The target is the UPF0235 protein SAMN05421742_103105 from Alphaproteobacteria.

Target sequence: MDDLPISPAGDGVRLRVKLAPRASRNALGAIAADADGRALLKCSVTAPPADGAANAALVRLLAKSLDLPKSAITITAGQSDRLKTLHLAGAPEELMRRLPPLLGKDRR

Starting nanobody, numbered sequentially along the chain: QVQLQESGGGLVQAGGSLRLSCVASGRGASLDNVVWFRQAPGKERKFVAAISSRSTLYAESVKGRFTISRDNAKNTVHLQMNSLKPEDTAVYYCHSDSDDDDPGYWGKGTQVTVSS

Every structure and binding outcome described here was computed, not measured.

## Variant 1: L57→I

The first swap was L57→I in the binder's CDR2, where leucine had rested against the target's G90 and L95. Predicted binding was essentially unchanged, and the starting design stayed in place. Isoleucine still met L95 but touched the target's L68 instead of G90. This greasy patch seemed to accept either shape of a medium-sized hydrophobic side chain.

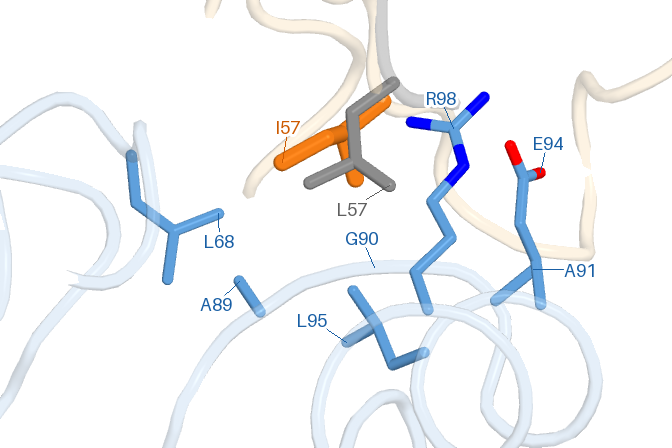
L57→I near the target's L68, G90 and L95, with the old side chain gray, the new one orange and target residues blue. Dashes in these pictures mark polar contacts in a single prediction; a bond that most other predictions lack is treated as absent in the text.

## Variant 2: L57→Q

The same leucine, lying against G90 and L95, next became polar with L57→Q. The result was a large predicted loss. Glutamine touched only the target's L68, and the binder's S55 lost its hydrogen bond to the target's R98. An amide is probably a poor substitute here, since it is costly to strip of water and finds little to bond with among leucine side chains.

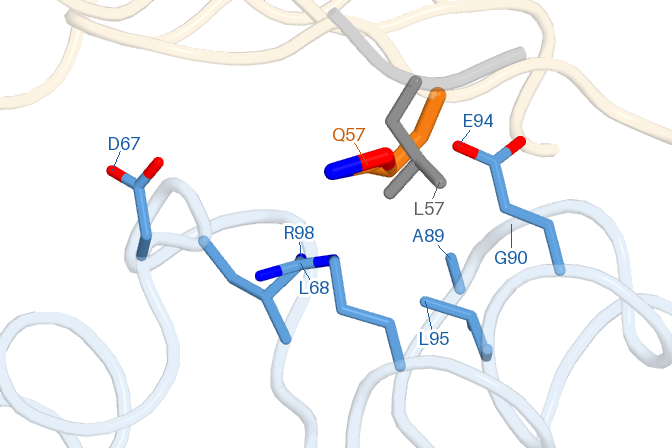
L57→Q with the target's L68, G90, L95 and R98.

## Variant 3: S52→D, L57→F and S98→G

This variant combined S52→D and L57→F in CDR2 with S98→G in CDR3. S52 had hydrogen-bonded to the target's D67, L57 had lain against G90 and L95, and S98 had used its backbone to bond with the target's K70.

Predicted affinity was far lower, and no reliable bound arrangement emerged. Aspartate may have been repelled by D67, phenylalanine may have crowded its site, and glycine may have loosened the loop, but these effects could not be separated.

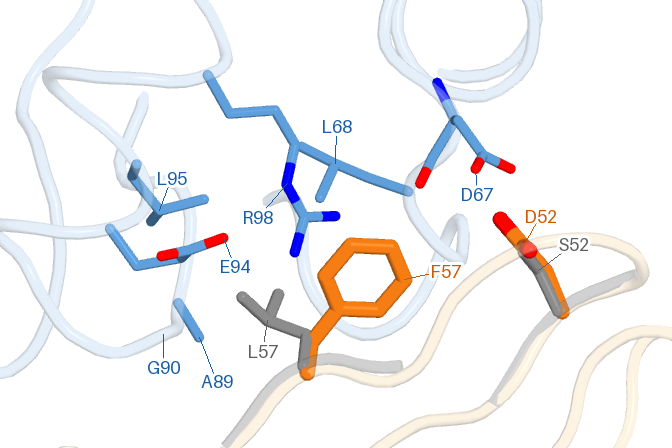
L57→F and S52→D laid onto the earlier design's pose, near the target's D67, L68 and L95.

## Variant 4: D99→Y

In CDR3, D99→Y replaced an aspartate that only grazed the target's K70. The swap was predicted to improve binding, and this variant became the best design so far.

Tyrosine merely brushed the target's R60, so direct contacts did not explain the gain. Removing a charge from a loop crowded with aspartates may have eased repulsion within it.

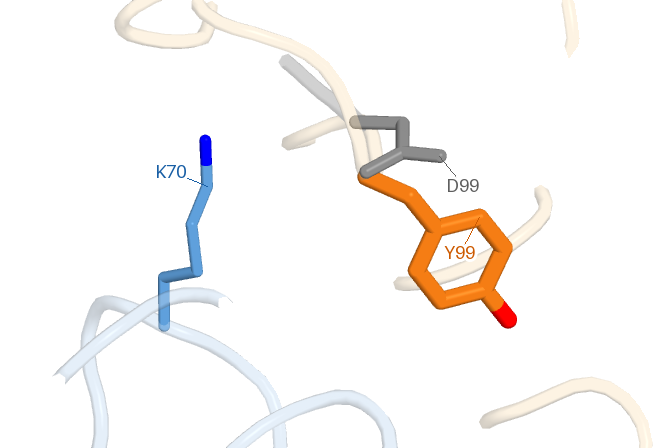
D99→Y beside the target's K70.

## Variant 5: A50→L and S98→Y

Two small residues grew with A50→L and S98→Y. In CDR2, A50 had sat against the target's P69, while S98 had made a backbone hydrogen bond to K70.

Together the swaps were predicted to impair binding severely, and the complex could not be modelled with confidence. There may be no room for leucine where alanine meets the proline ring, although the tyrosine could also have disturbed CDR3.

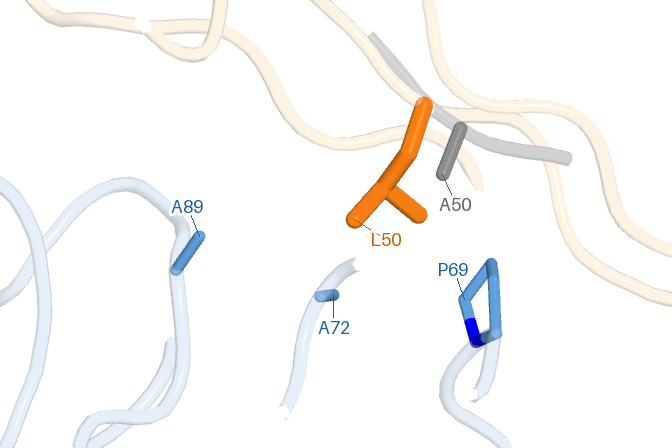
A50→L with the target's P69, A72 and A89.

## Variant 6: D97→N, S98→D and D100→N

The charges of CDR3 were rearranged by D97→N, S98→D and D100→N. D97 had touched the target's K70 and hydrogen-bonded to its backbone, while S98 and D100 had bonded to K70 through their own backbones.

Predicted binding was reduced. N97 still touched K70 but made no hydrogen bond, D98 had no lasting contact, and N100 only skimmed R60 and K70. The loop's grip on this lysine probably depends on its precise shape and charge pattern, though no single swap could be blamed.

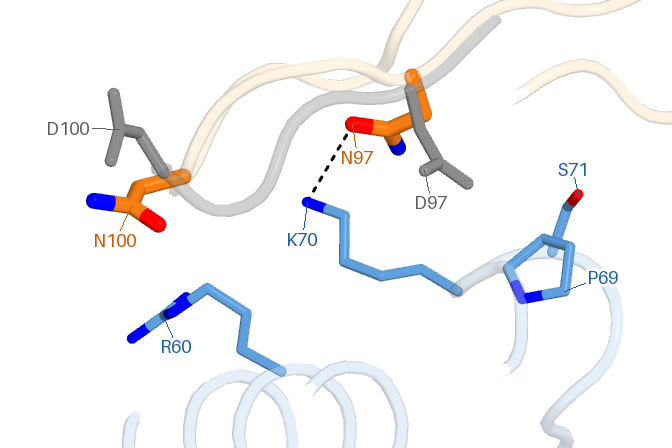
D97→N and D100→N near the target's R60, K70 and S71.

## Variant 7: R54→V

R54→V in CDR2 removed an arginine that lay against the target's D67 and formed a salt bridge with it. This was predicted to be harmless but no improvement, so it was not kept. Valine stayed in contact with D67 without any charge pairing. The salt bridge was apparently worth little, as is common when water competes for both partners.

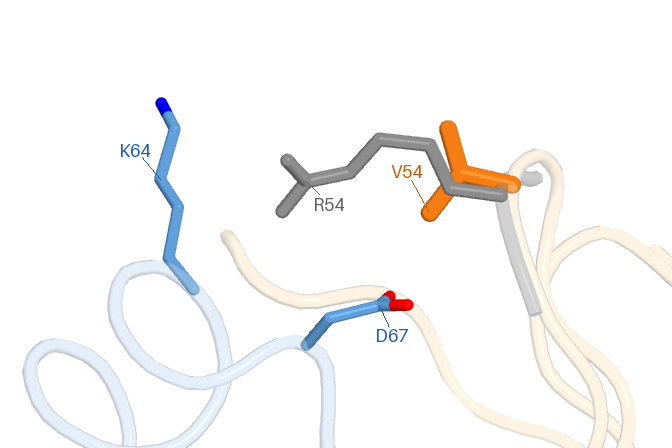
R54→V with the target's K64 and D67.

## Variant 8: L57→F and Y99→D

Here L57→F was paired with Y99→D, which restored the original aspartate. The leucine had contacted the target's G90 and L95, and the tyrosine had lightly touched R60.

The pair brought a large predicted loss. F57 reached D67, L68, L95 and R98 but left G90, and D99 only grazed R60 and K70. The binder's framework residue E60 moved off the target's A91 and came close to the like-charged E93. The ring may have shifted the binder despite touching more of the target, and giving up Y99 probably added to the cost.

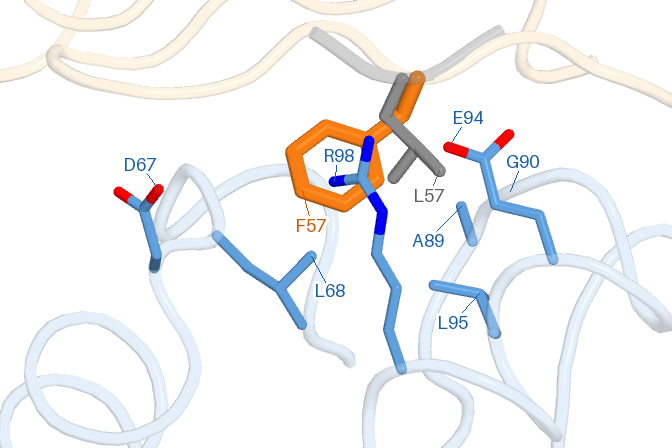
L57→F among the target's D67, L68, G90, L95 and R98.

## Variant 9: I51→L and Y58→Q

I51→L and Y58→Q both lay in CDR2. I51 had no consistent target contact, and Y58 made a backbone-to-backbone hydrogen bond with the target's A91.

Predicted affinity was higher, and both swaps joined Y99 in the best design so far. Q58 kept the backbone bond, which needs no particular side chain, and L51 just reached the target's P69. Elsewhere, the binder's N33 met P69 and its S52 engaged D67 more closely, while the salt bridge from its K63 to the target's E94 disappeared. The gain may have come indirectly, from a reseating of CDR2, and could not be assigned to either swap.

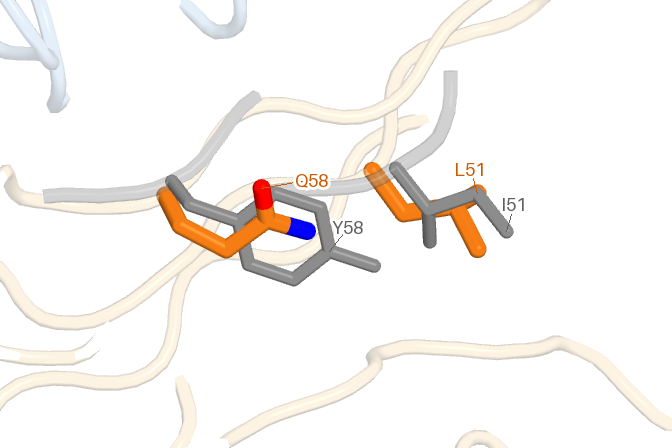
Y58→Q and I51→L, with no target residue close enough to be drawn.

## Variant 10: V35→I and D97→Y

This variant carried V35→I in CDR1 and D97→Y in CDR3. V35 had rested on the target's P69, and D97 had touched K70 and hydrogen-bonded to the backbone of K70 and S71.

Predicted binding was greatly reduced. I35 and Y97 both contacted P69, but the hydrogen bonds from position 97 were gone, and the binder's F47 came away from the target's A89 and G90. K70 and S71 begin a short helix, where exposed backbone NH groups suit a carboxylate. Losing that pairing was a likely cause, though the larger I35 may have contributed.

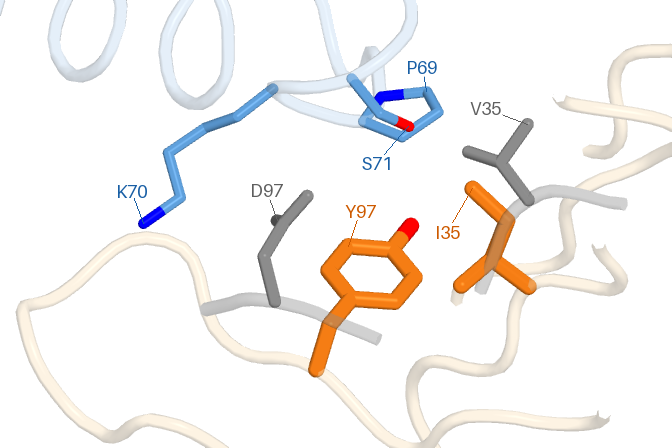
D97→Y and V35→I around the target's P69, K70 and S71.

## Variant 11: D32→N, S52→A and L57→I

D32→N in CDR1 came together with S52→A and L57→I in CDR2. D32 had no lasting target contact, S52 had hydrogen-bonded to the side chain and backbone of the target's D67, and L57 had lain against G90, E94 and L95.

The combination gave a predicted gain, and all three swaps were carried into the best design so far. A52 gave up the hydrogen bonds but nestled against D67, L68 and P69. I57 kept the leucine's partners, N32 stayed clear of the target, and the binder's D97 gained contact with P69. A snug methyl group at position 52 is a plausible explanation, especially as L57→I had been neutral earlier, but S52→A was never tested alone.

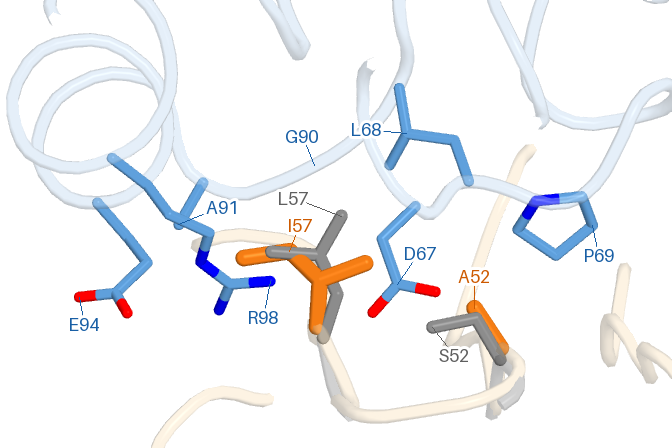
L57→I and S52→A with the target's D67, L68, P69, G90 and E94.

## Variant 12: V35→A, Y99→L and D100→P

The next swaps were V35→A, Y99→L and D100→P. V35 had contacted the target's P69, Y99 had by now settled against the helix residues A63 and K64, and D100 had made a backbone hydrogen bond to K70.

The set was predicted to be very harmful. A35 hardly reached P69 and S71, and L99 left the helix and only brushed K70. P100 kept its backbone bond, but the binder's S98 lost its own. Smaller side chains probably left gaps, and proline may have distorted the loop.

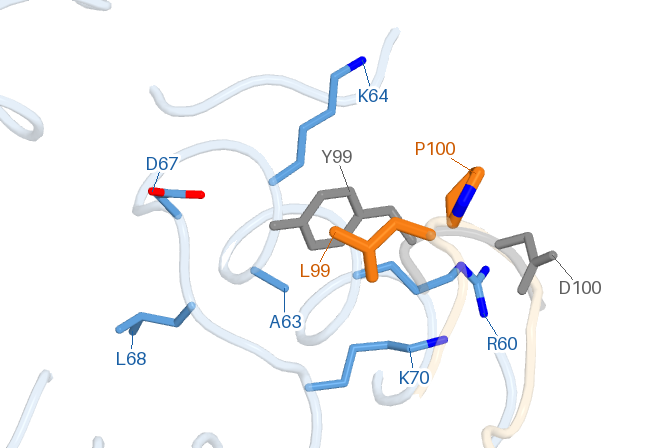
Y99→L and D100→P near the target's A63, K64 and K70.

## Variant 13: D97→Y

D97→Y was then tried alone. The aspartate had touched the target's P69 and K70 and hydrogen-bonded to the backbone of K70 and S71.

Predicted affinity was much lower, with no dependable binding geometry. This swap was therefore damaging even without V35→I. A bulky, neutral ring probably cannot replace a compact carboxylate at the start of the helix.

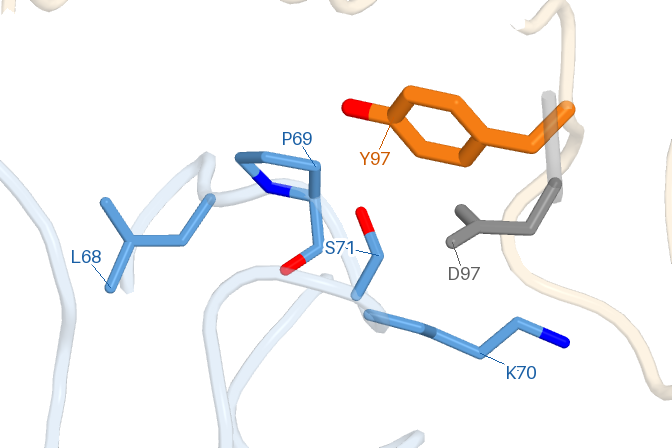
D97→Y beside the target's P69, K70 and S71.

## Variant 14: N33→T and Y99→D

N33→T in CDR1 was combined with Y99→D. The asparagine had lain against the target's P69, and the tyrosine against A63 and K64.

These swaps were predicted to impair binding. T33 kept only a faint contact with P69, and D99 left A63 and K64 to graze R60 and K70. The binder's I57 also lost G90 and L95. The outcome fitted the earlier preference for tyrosine at position 99, although threonine may have shared the responsibility.

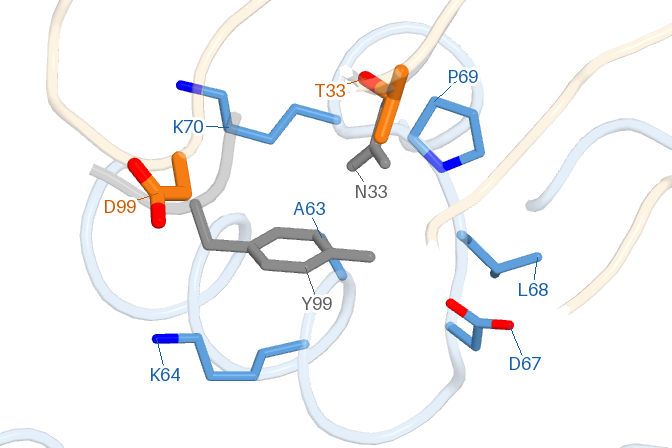
Y99→D and N33→T with the target's A63, K64, P69 and K70.

## Variant 15: R54→H

R54→H replaced an arginine that now touched the target's D67 and bonded to it through the backbone. There was no real change in predicted binding, and arginine stayed. Histidine kept both interactions, though the binder's S53 lost a hydrogen bond to D67. As with valine, the position seemed not to need a long, charged side chain.

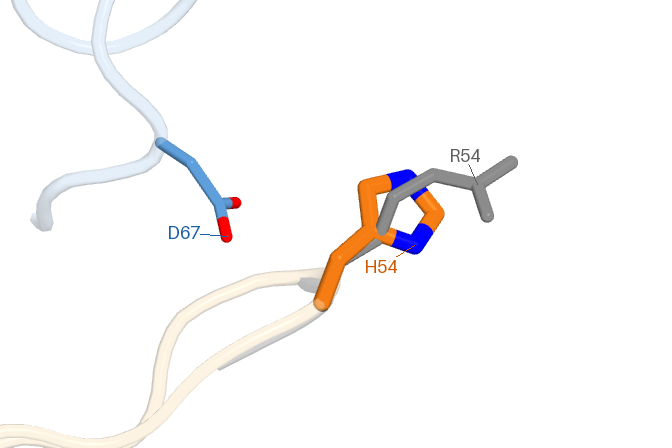
R54→H next to the target's D67.

## Variant 16: S55→L

S55→L changed a CDR2 serine that hydrogen-bonded to the target's D67 and R98, with an additional backbone bond to D67. The outcome was a predicted loss. Leucine kept the backbone bond and touched both residues, but its side chain could bond to neither. A small hydroxyl probably suits this spot between opposite charges because it can both donate and accept hydrogen bonds.

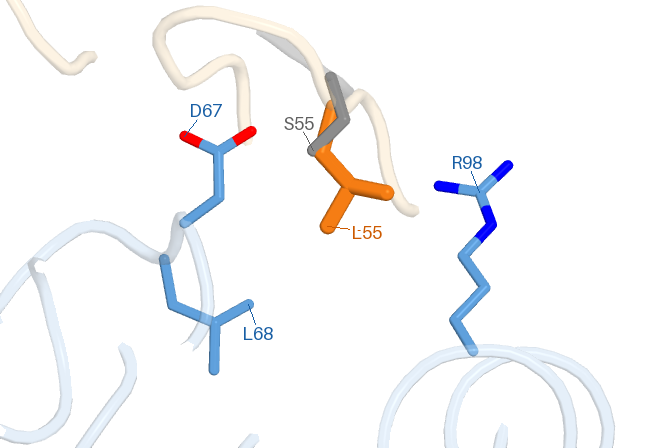
S55→L with the target's D67, L68 and R98.

## Variant 17: N33→W and R54→Y

Aromatic rings entered with N33→W and R54→Y. N33 had contacted the target's P69, while R54 had touched D67 and made a backbone bond to it.

Predicted binding was reduced. Y54 preserved the arginine's contacts, and W33 spread across A63, P69 and K70. However, the binder's A52 lost L68, S53 lost a hydrogen bond to D67, and D97 lost P69. Since position 54 had tolerated other swaps, the likelier cause was tryptophan displacing its neighbors, though this was not isolated.

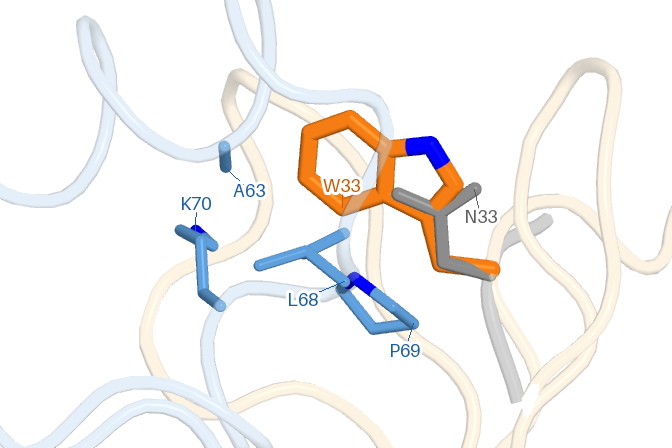
N33→W near the target's A63, P69 and K70.

## What this target wants from a binder

The best design overall was variant 11, which carried D32→N, I51→L, S52→A, L57→I, Y58→Q and D99→Y. Its predicted binding was far better than that of the starting nanobody, and its interface was modelled with confidence.

Final sequence: QVQLQESGGGLVQAGGSLRLSCVASGRGASLNNVVWFRQAPGKERKFVAALASRSTIQAESVKGRFTISRDNAKNTVHLQMNSLKPEDTAVYYCHSDSYDDDPGYWGKGTQVTVSS

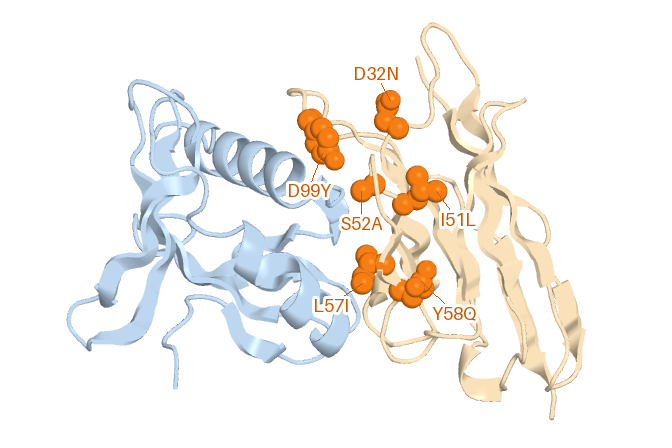
The final complex, with the target pale blue, the binder pale orange and side chains that differ from the start as orange spheres.

The predictions favor a close fit around the target's D67 to S71. The binder's N33, V35, A50 and A52 surrounded P69, and every variant that resized 33, 35 or 50 fared worse, though always alongside other swaps. In CDR3, they favor aspartate at 97 for the backbone of K70 and S71, an undisturbed loop whose S98, D100 and D102 bond to K70, and tyrosine at 99 against A63 and K64. D101, paired with the target's R60, and the framework's F37 and F47, against S71 and A89 to G90, were never varied.

In CDR2, the predictions favor serine at 55 between the target's D67 and R98, and leucine or isoleucine at 57 against L95. Positions 54 and 58 bonded through their backbones and appeared more forgiving. The changes to avoid are a polar or aromatic residue at 57, a greasy one at 55, a ring at 97 and probably extra bulk around P69, where touching more of the target did not bring higher predicted affinity.